Reading a Minibinder Against a Hydrogenase Maturation Protease

Our target is a hydrogenase maturation protease from the TACK group of archaea, possibly just one domain of it.

Target sequence: MKYLIACLGSPLMGDDSIGLAVAHELAKRGYEVVACGSDLSPVLTRMEDIDLLIVVDAIDLGAKPGSVFVLKLEEVNEVPARTSHTIGVISMLKIMMKVFQKPMDTYLVGVQPERVKHSTELTPKVRLAINEVVVKVEELIKEFQENKS

Starting binder, 74 residues: QPWYTLEPNGANGDGEPTITFREPTKPFTVAEFEAIKAEVRRRFRRLIKATSSAEKERIQREIFDYVDANGMPI

This is the structural model for those sequences.
Amino acid sequence: MKYLIACLGSPLMGDDSIGLAVAHELAKRGYEVVACGSDLSPVLTRMEDIDLLIVVDAIDLGAKPGSVFVLKLEEVNEVPARTSHTIGVISMLKIMMKVFQKPMDTYLVGVQPERVKHSTELTPKVRLAINEVVVKVEELIKEFQENKS
Amino acid sequence: QPWYTLEPNGANGDGEPTITFREPTKPFTVAEFEAIKAEVRRRFRRLIKATSSAEKERIQREIFDYVDANGMPI
Repeated sequence: MKYLIACLGSPLMGDDSIGLAVAHELAKRGYEVVACGSDLSPVLTRMEDIDLLIVVDAIDLGAKPGSVFVLKLEEVNEVPARTSHTIGVISMLKIMMKVFQKPMDTYLVGVQPERVKHSTELTPKVRLAINEVVVKVEELIKEFQENKS
Repeated sequence: QPWYTLEPNGANGDGEPTITFREPTKPFTVAEFEAIKAEVRRRFRRLIKATSSAEKERIQREIFDYVDANGMPI
């Protein structure tokens, strides 16, 4: 089984940096993780070799700040058009899934941001979501490894 | 409040707009679909090699435009 965790984030844009904080924590726990900037290009070289992709990002769905979402991309047909970032990430993931021939499970684990402005800090509600995101990512990997029957 | 659809579709016009990811409405032959994928892969290779944020953004827009023209709108 081969997995990759791709964490998106801009380090100077407040809650948009949640993926970088999660990447740091997952790397400390020994997971295969790549910290991406604003785009998924670091993942493209790995797409044909992985069986599971988990993308972590700040995703604005109009929910309560700090809410954590787990989306199986194969099942996502509609998203709110709240920000161009969210549209771009999900669209690129869907394109990647259609282009690469190897079947792959792809999940987006998102955190609802509160503030995306020039800042080096996460808001308290989003900072508290880090542990929940880590647990969700660990559960997805565990379930994937166990569901080979 | 299923998180897949926070608002009714944009046809109702009352809530925030929602994008719908659509499957192609016409069948593709295997050869046609492979040609589309090959063209997108060429742009992926350019994206991997790109070193500036501006170049990456431009290539990503080119990918979205190509996909939309061939029946995968955003």

The structures here are computed, as are all the effects on binding, and none has been checked by experiment.

At the start, the binder's second strand and the loop before it run along target N77 to R82, making backbone hydrogen bonds. Its first helix sets F44 against target L44, M92, M96, V99 and F100, with I48 on L44 and T45. Its second helix lays I63, F64 and V67 over the target helix bearing M92 and I95, while K56 hydrogen-bonds to target S41. Mutations are always in the binder, and each mutant is compared with the parent, the best design so far.

Does E23->D leave the binder holding the target better or worse than its parent?

Result: Better, by prediction. This loop residue has no steady target contact at either length, yet the binder shifts. It loses backbone hydrogen bonds to target V79 and A81 and a salt bridge to R82, while binder W3, F44 and M72 gain target K98, I95 and V99, respectively. The benefit may come from this reseating. The mutant becomes the parent.

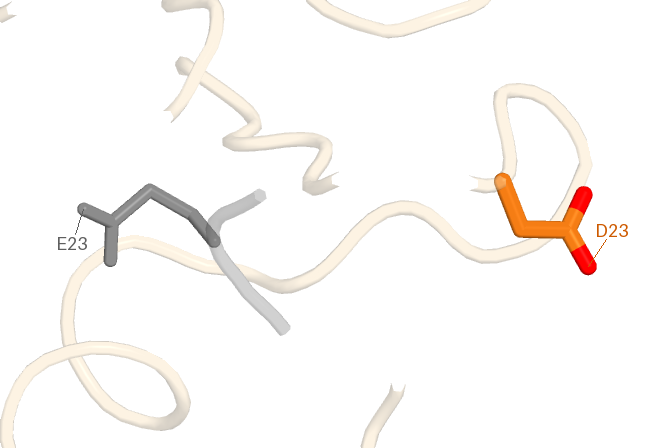
E23->D, with the old side chain gray and the new orange; target residues would be blue, but none is close enough to draw. Throughout, dashed lines are the polar contacts of just the one model drawn; the discussion ignores those that don't recur across predictions.

How does T5->V change binding?

Result: It is predicted to erode binding badly. Neither side chain at this first-strand position steadily touches the target. The pose moves, however: binder W3 leaves target K98 for S91, K94 and I95, and binder I74 loses S91 and I95. The contacts do not show why replacing a hydroxyl with a methyl does this.

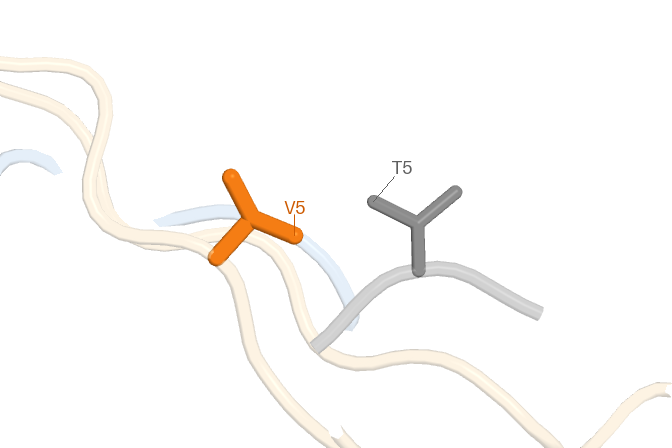
T5->V, with no target residue near enough to draw.

What is the effect of D68->E on binding?

Result: Negative, and strongly so in the model. This second-helix acid makes no steady target contact before or after. The binder shifts and recovers its backbone bonds to target V79 and A81, but W3 loses target K98 and I74 loses target S91. Restoring the strand pairing is apparently not enough.

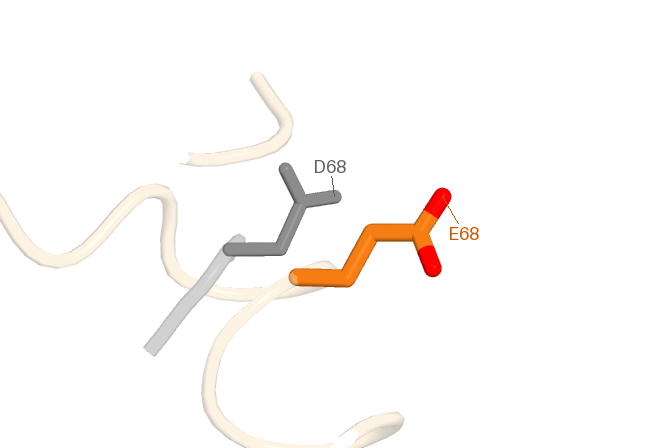
D68->E, with no target residue within drawing range.

What happens to affinity with W3->F/Q60->R/F64->R/P73->D?

Result: Predicted affinity falls sharply, and no reliable pose emerges. In the parent, W3 rests on target K98 and F64 covers target S91, M92 and I95, while Q60 and P73 only graze the target. A charged arginine seems ill suited to F64's largely nonpolar patch, but four simultaneous changes leave the blame unassigned.

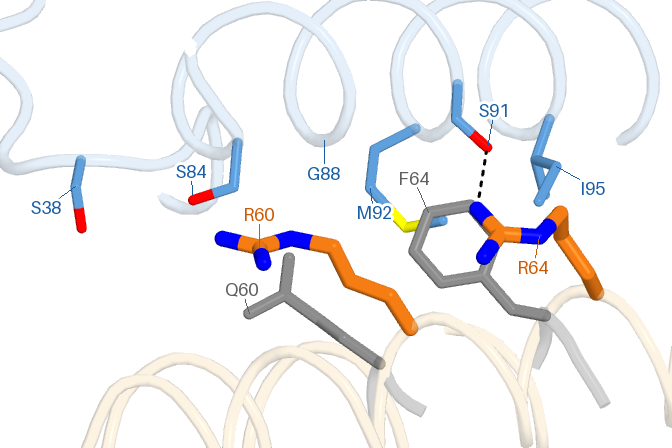
F64->R and Q60->R beside target S38, S84, G88, S91, M92 and I95.

How does F44->Y/I48->M/Q60->K/I63->E alter the interaction?

Result: The modelled interaction is greatly diminished, with no dependable placement. The parent's F44 sits among hydrophobic target side chains, I48 touches target L44, and I63 touches target I95. Burying a hydroxyl at 44 or a carboxylate at 63 could be costly without a polar partner, though neither is tested alone.

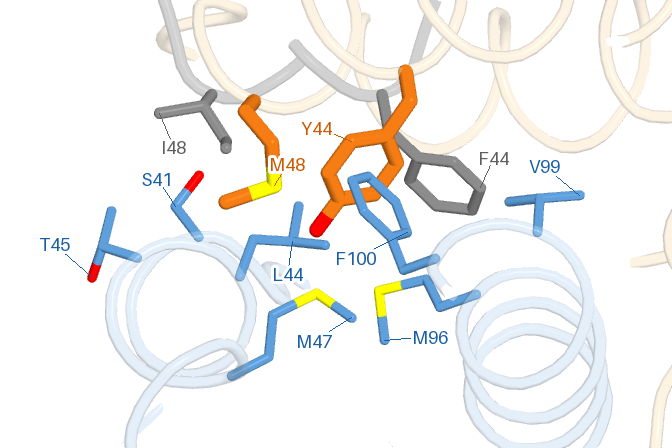
F44->Y and I48->M with target S41, L44, T45, M47, M96, V99 and F100.

Is P24->G something we would regret ordering?

Result: Probably; predicted binding gets worse. Neither loop residue holds the target. Binder R41 gains a salt bridge to target E48 and P73 a backbone hydrogen bond to target K98, but F44 loses target I95 and V99. Glycine is much more flexible than proline, and in this parent the lost packing may outweigh the polar gains.

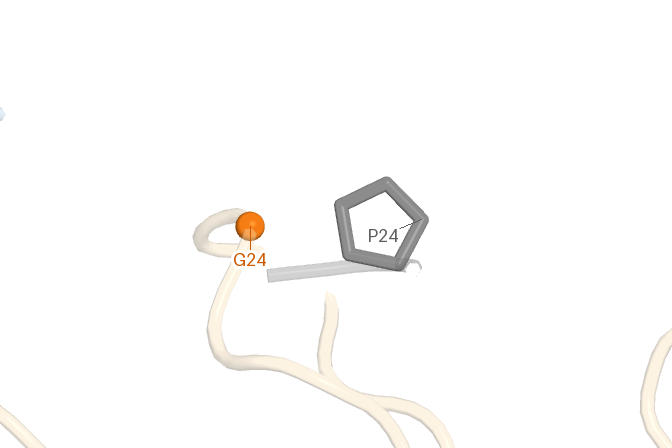
P24->G, with no target residue close enough to show.

Does K56->I make for better or worse binding than the parent's?

Result: Far worse, the model says, and it cannot place the binder with confidence. From the second helix, the parent's lysine forms a salt bridge with target D39 and a hydrogen bond with S41. Isoleucine can make neither, so this single mutation suggests an important polar anchor.

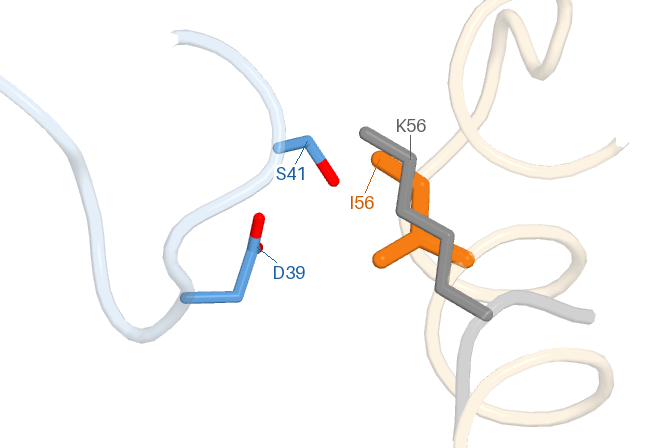
K56->I next to target D39 and S41.

Briefly, what does W3->Y/F44->L/F64->K/P73->D do to binding?

Result: It is expected to erode binding severely, leaving no trustworthy pose. Both phenylalanines that cover target M92 and I95 go at once, one for a smaller side chain and one for a charge. That is a plausible cause, although the two loop changes near target K98 may contribute.

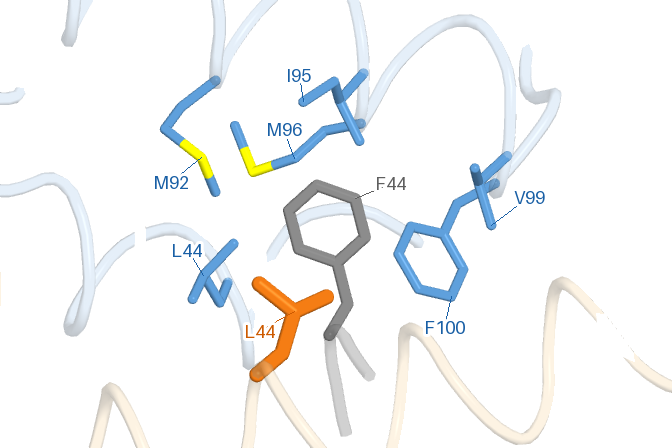
F44->L among target L44, M92, I95, M96, V99 and F100.

What is the effect of W3->F alone?

Result: Negative, by a wide predicted margin. Tryptophan in this N-terminal loop lies against target K98, whereas phenylalanine settles on S91 and I95. The pose shifts and the backbone bonds to target V79 and A81 return, while binder R41 loses target F100 and I74 loses target S91. The larger indole ring may help hold the parent's arrangement.

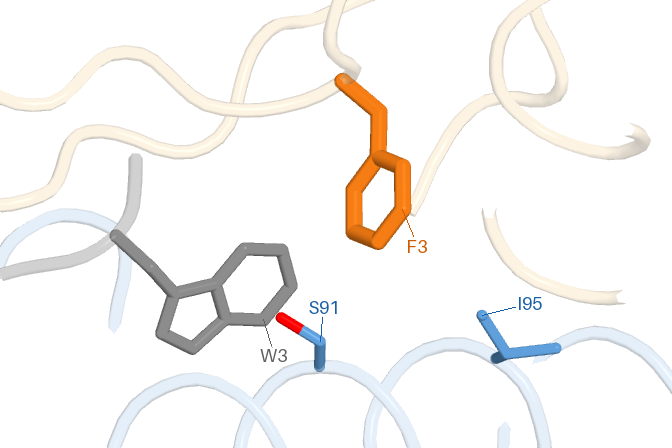
W3->F with target S91 and I95.

Where does affinity go with W3->Y/V40->M/R45->V/K56->S?

Result: Computed affinity falls steeply, and the pose is uncertain. The parent's V40 touches target V99, and R45 just brushes target F100. Serine at 56 cannot supply a charge for target D39, which fits the isoleucine result, but W3 is also replaced and we cannot separate the effects.

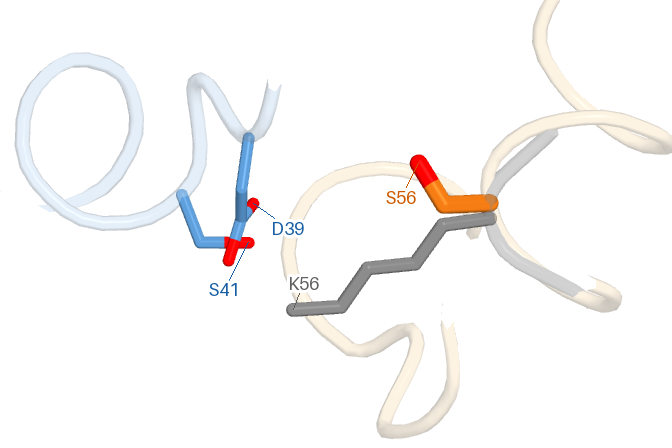
K56->S near target D39 and S41.

How is the interaction altered by W3->F/K37->L/A54->R/F64->L?

Result: It is much diminished in the prediction. This time F3 keeps target K98, so that contact alone is no guarantee. L37 only skims target V99, on which the lysine rested, and position 54 stays clear of the target. L64 keeps target M92 but gives up S91 and I95, and binder F44 and M72 both lose target V99. Thinner hydrophobic coverage may be responsible.

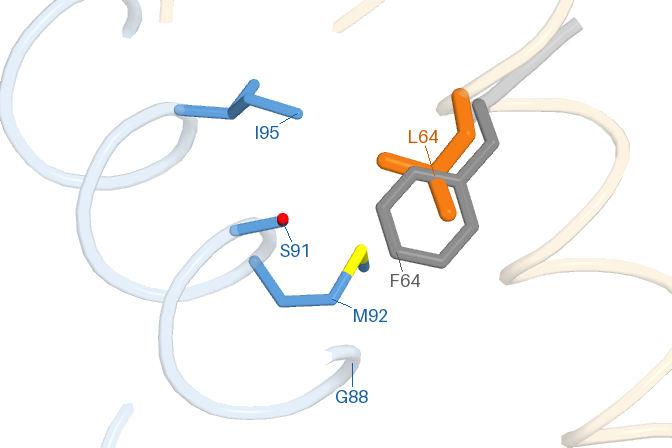
F64->L against target G88, S91, M92 and I95.

Would we regret ordering I48->A?

Result: Probably; modelled binding gets much worse. Alanine in the first helix still touches target L44, but offers far less nonpolar surface. Binder Q60 gains target M92, while K56 loses its salt bridge to target D39. Isoleucine's bulk may help seat this end of the interface.

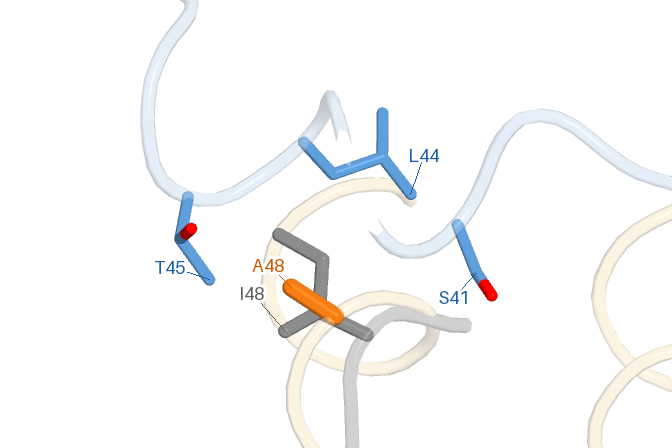
I48->A facing target S41, L44 and T45.

Is binding better or worse after W3->F/K37->R/L47->Y/Q60->R?

Result: Far worse by prediction, with no convincing pose. The parent's L47 and Q60 only graze the target around M92, so larger residues might crowd it, and K37 rests on target V99. But W3->F is already damaging alone, so we learn little about the other three.

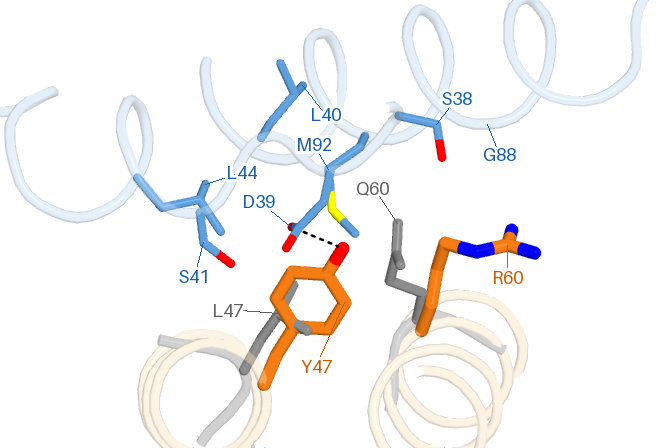
L47->Y and Q60->R near target D39, S41, L44, G88 and M92.

In short, how does R41->E/F44->L/F64->M/V67->S change binding?

Result: It is predicted to erode binding heavily, and the model finds no firm pose. The parent's R41 and F44 meet target V99 and F100, while F64 and V67 cover target I95. The mutant reverses a charge and trims three nonpolar side chains, and any of these changes could matter.

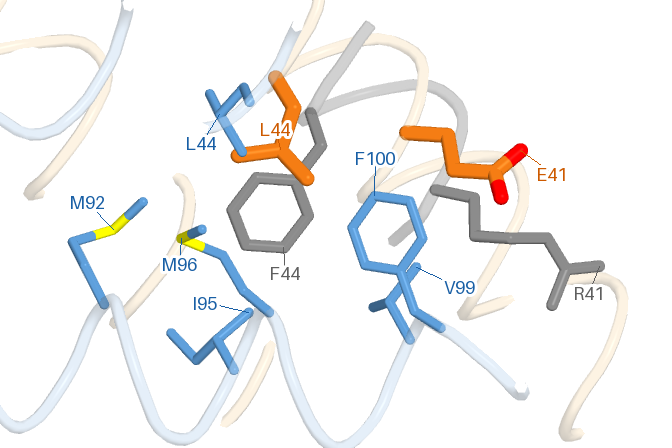
F44->L and R41->E with target L44, M92, I95, M96, V99 and F100.

And the effect of R41->E by itself?

Result: Negative, and large in the model, which again has no secure pose. Arginine lies along target V99 and F100 and hydrogen-bonds to the V99 backbone. Glutamate is shorter, cannot donate that bond, and may be repelled by target E48. This change alone could account for the previous outcome.

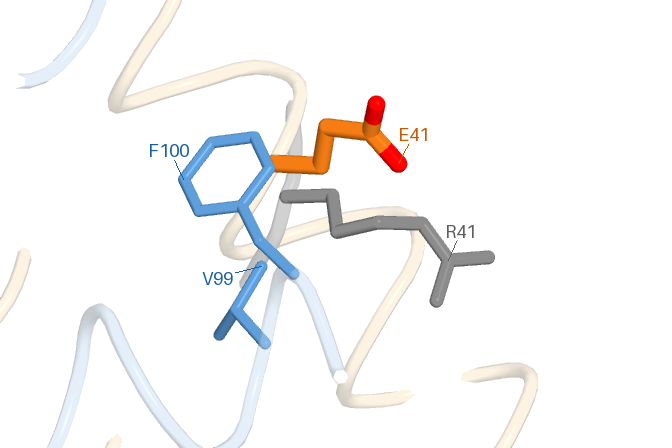
R41->E beside target V99 and F100.

What happens to affinity when we introduce P24->G/P27->V/R43->L/R61->Q?

Result: Predicted affinity rises greatly. None of these positions, two in a loop and one in each helix, steadily contacts the target before or after. Yet binder W3 adds target L73, E74 and K94, even as F44, M72 and I74 lose target I95, V99 and S91, respectively. A better-seated tryptophan may explain the gain. P24->G hurts alone, so context matters, and no single mutation can take the credit. All four carry forward into the new parent.

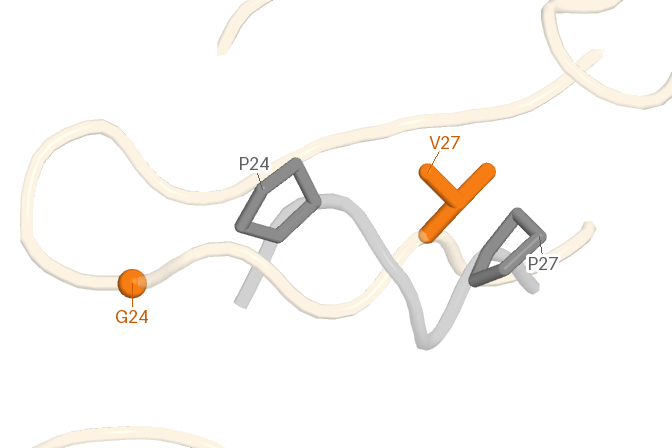
P24->G and P27->V, with no target residue near enough to appear.

How does P73->L alter the interaction with the target?

Result: The computed interaction is diminished. The hydrogen bond to target K98 survives, since it uses this loop residue's backbone. Binder R22 gains a salt bridge to target E74, but W3 loses target K98. Proline's rigidity may help keep the neighboring contacts arranged.

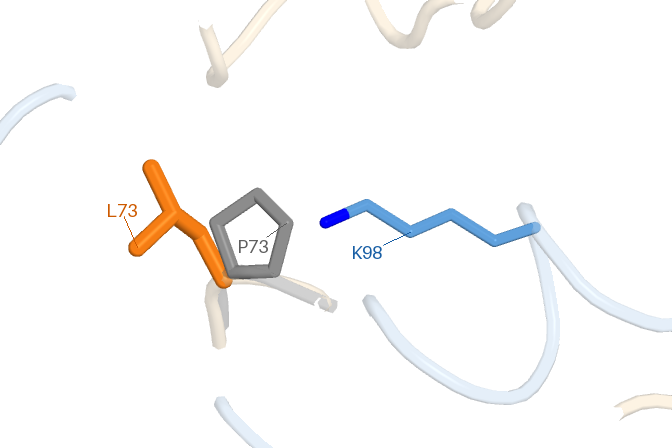
P73->L alongside target K98.

Is W3->M/I48->M/K56->T/I74->E an order we would regret?

Result: Probably; binding is expected to get far worse, with no credible pose. The mutant removes the indole from target L73, E74, K94, M97 and K98, and the charge paired with target D39. It also changes the residue on target L44 and T45 and puts an acid where I74 covers target I95. These effects cannot be disentangled.

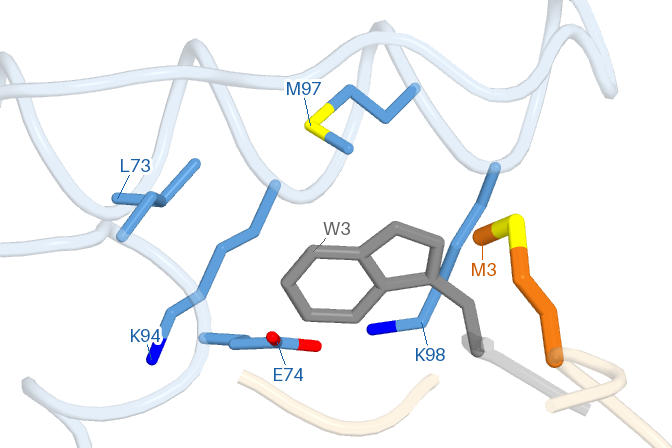
W3->M with target L73, E74, K94, M97 and K98.

The best design overall carries E23->D/P24->G/P27->V/R43->L/R61->Q. It is predicted to bind far better than the start, with a confidently modelled interface.

Final sequence: QPWYTLEPNGANGDGEPTITFRDGTKVFTVAEFEAIKAEVRRLFRRLIKATSSAEKERIQQEIFDYVDANGMPI

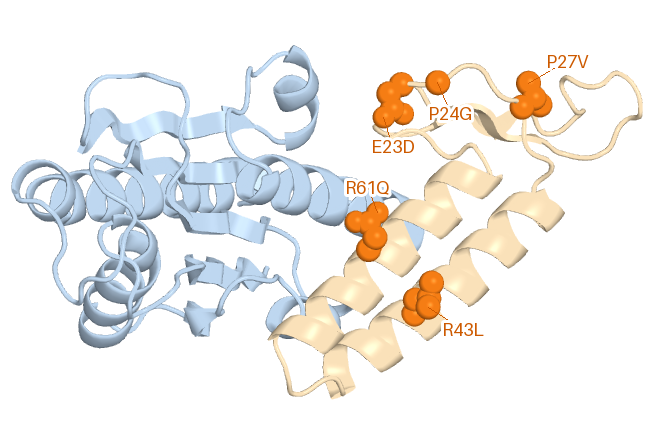
The final complex, with the target pale blue, the binder pale orange and side chains that differ from the start as orange spheres.

So what does this target want? The predictions favor broad nonpolar coverage of target L44, M92, I95, M96, V99 and F100. Binder F44 and F64 supply aromatic rings, supported by aliphatic V40, I48, I63, V67, M72 and I74. Of these, only I48 is probed alone, and there the model favors isoleucine's bulk over alanine. Beside that patch, it favors tryptophan at 3, spread over target L73, E74, K94, M97 and K98.

Around the rim, the predictions favor long, positive side chains: K56 for target D39, and R41 for target E48, V99 and F100. In the final model, target K98 also pairs with binder D23 and the backbone of P73.

They argue against shrinking W3 or I48, removing the charge at 56 or reversing it at 41, and, less directly, putting charges on the hydrophobic patch. The starting strand pairing appears dispensable. Finally, both predicted gains come from positions with no steady target contact at the time, as do some large losses, so even conservative changes there deserve a fresh look at the whole pose.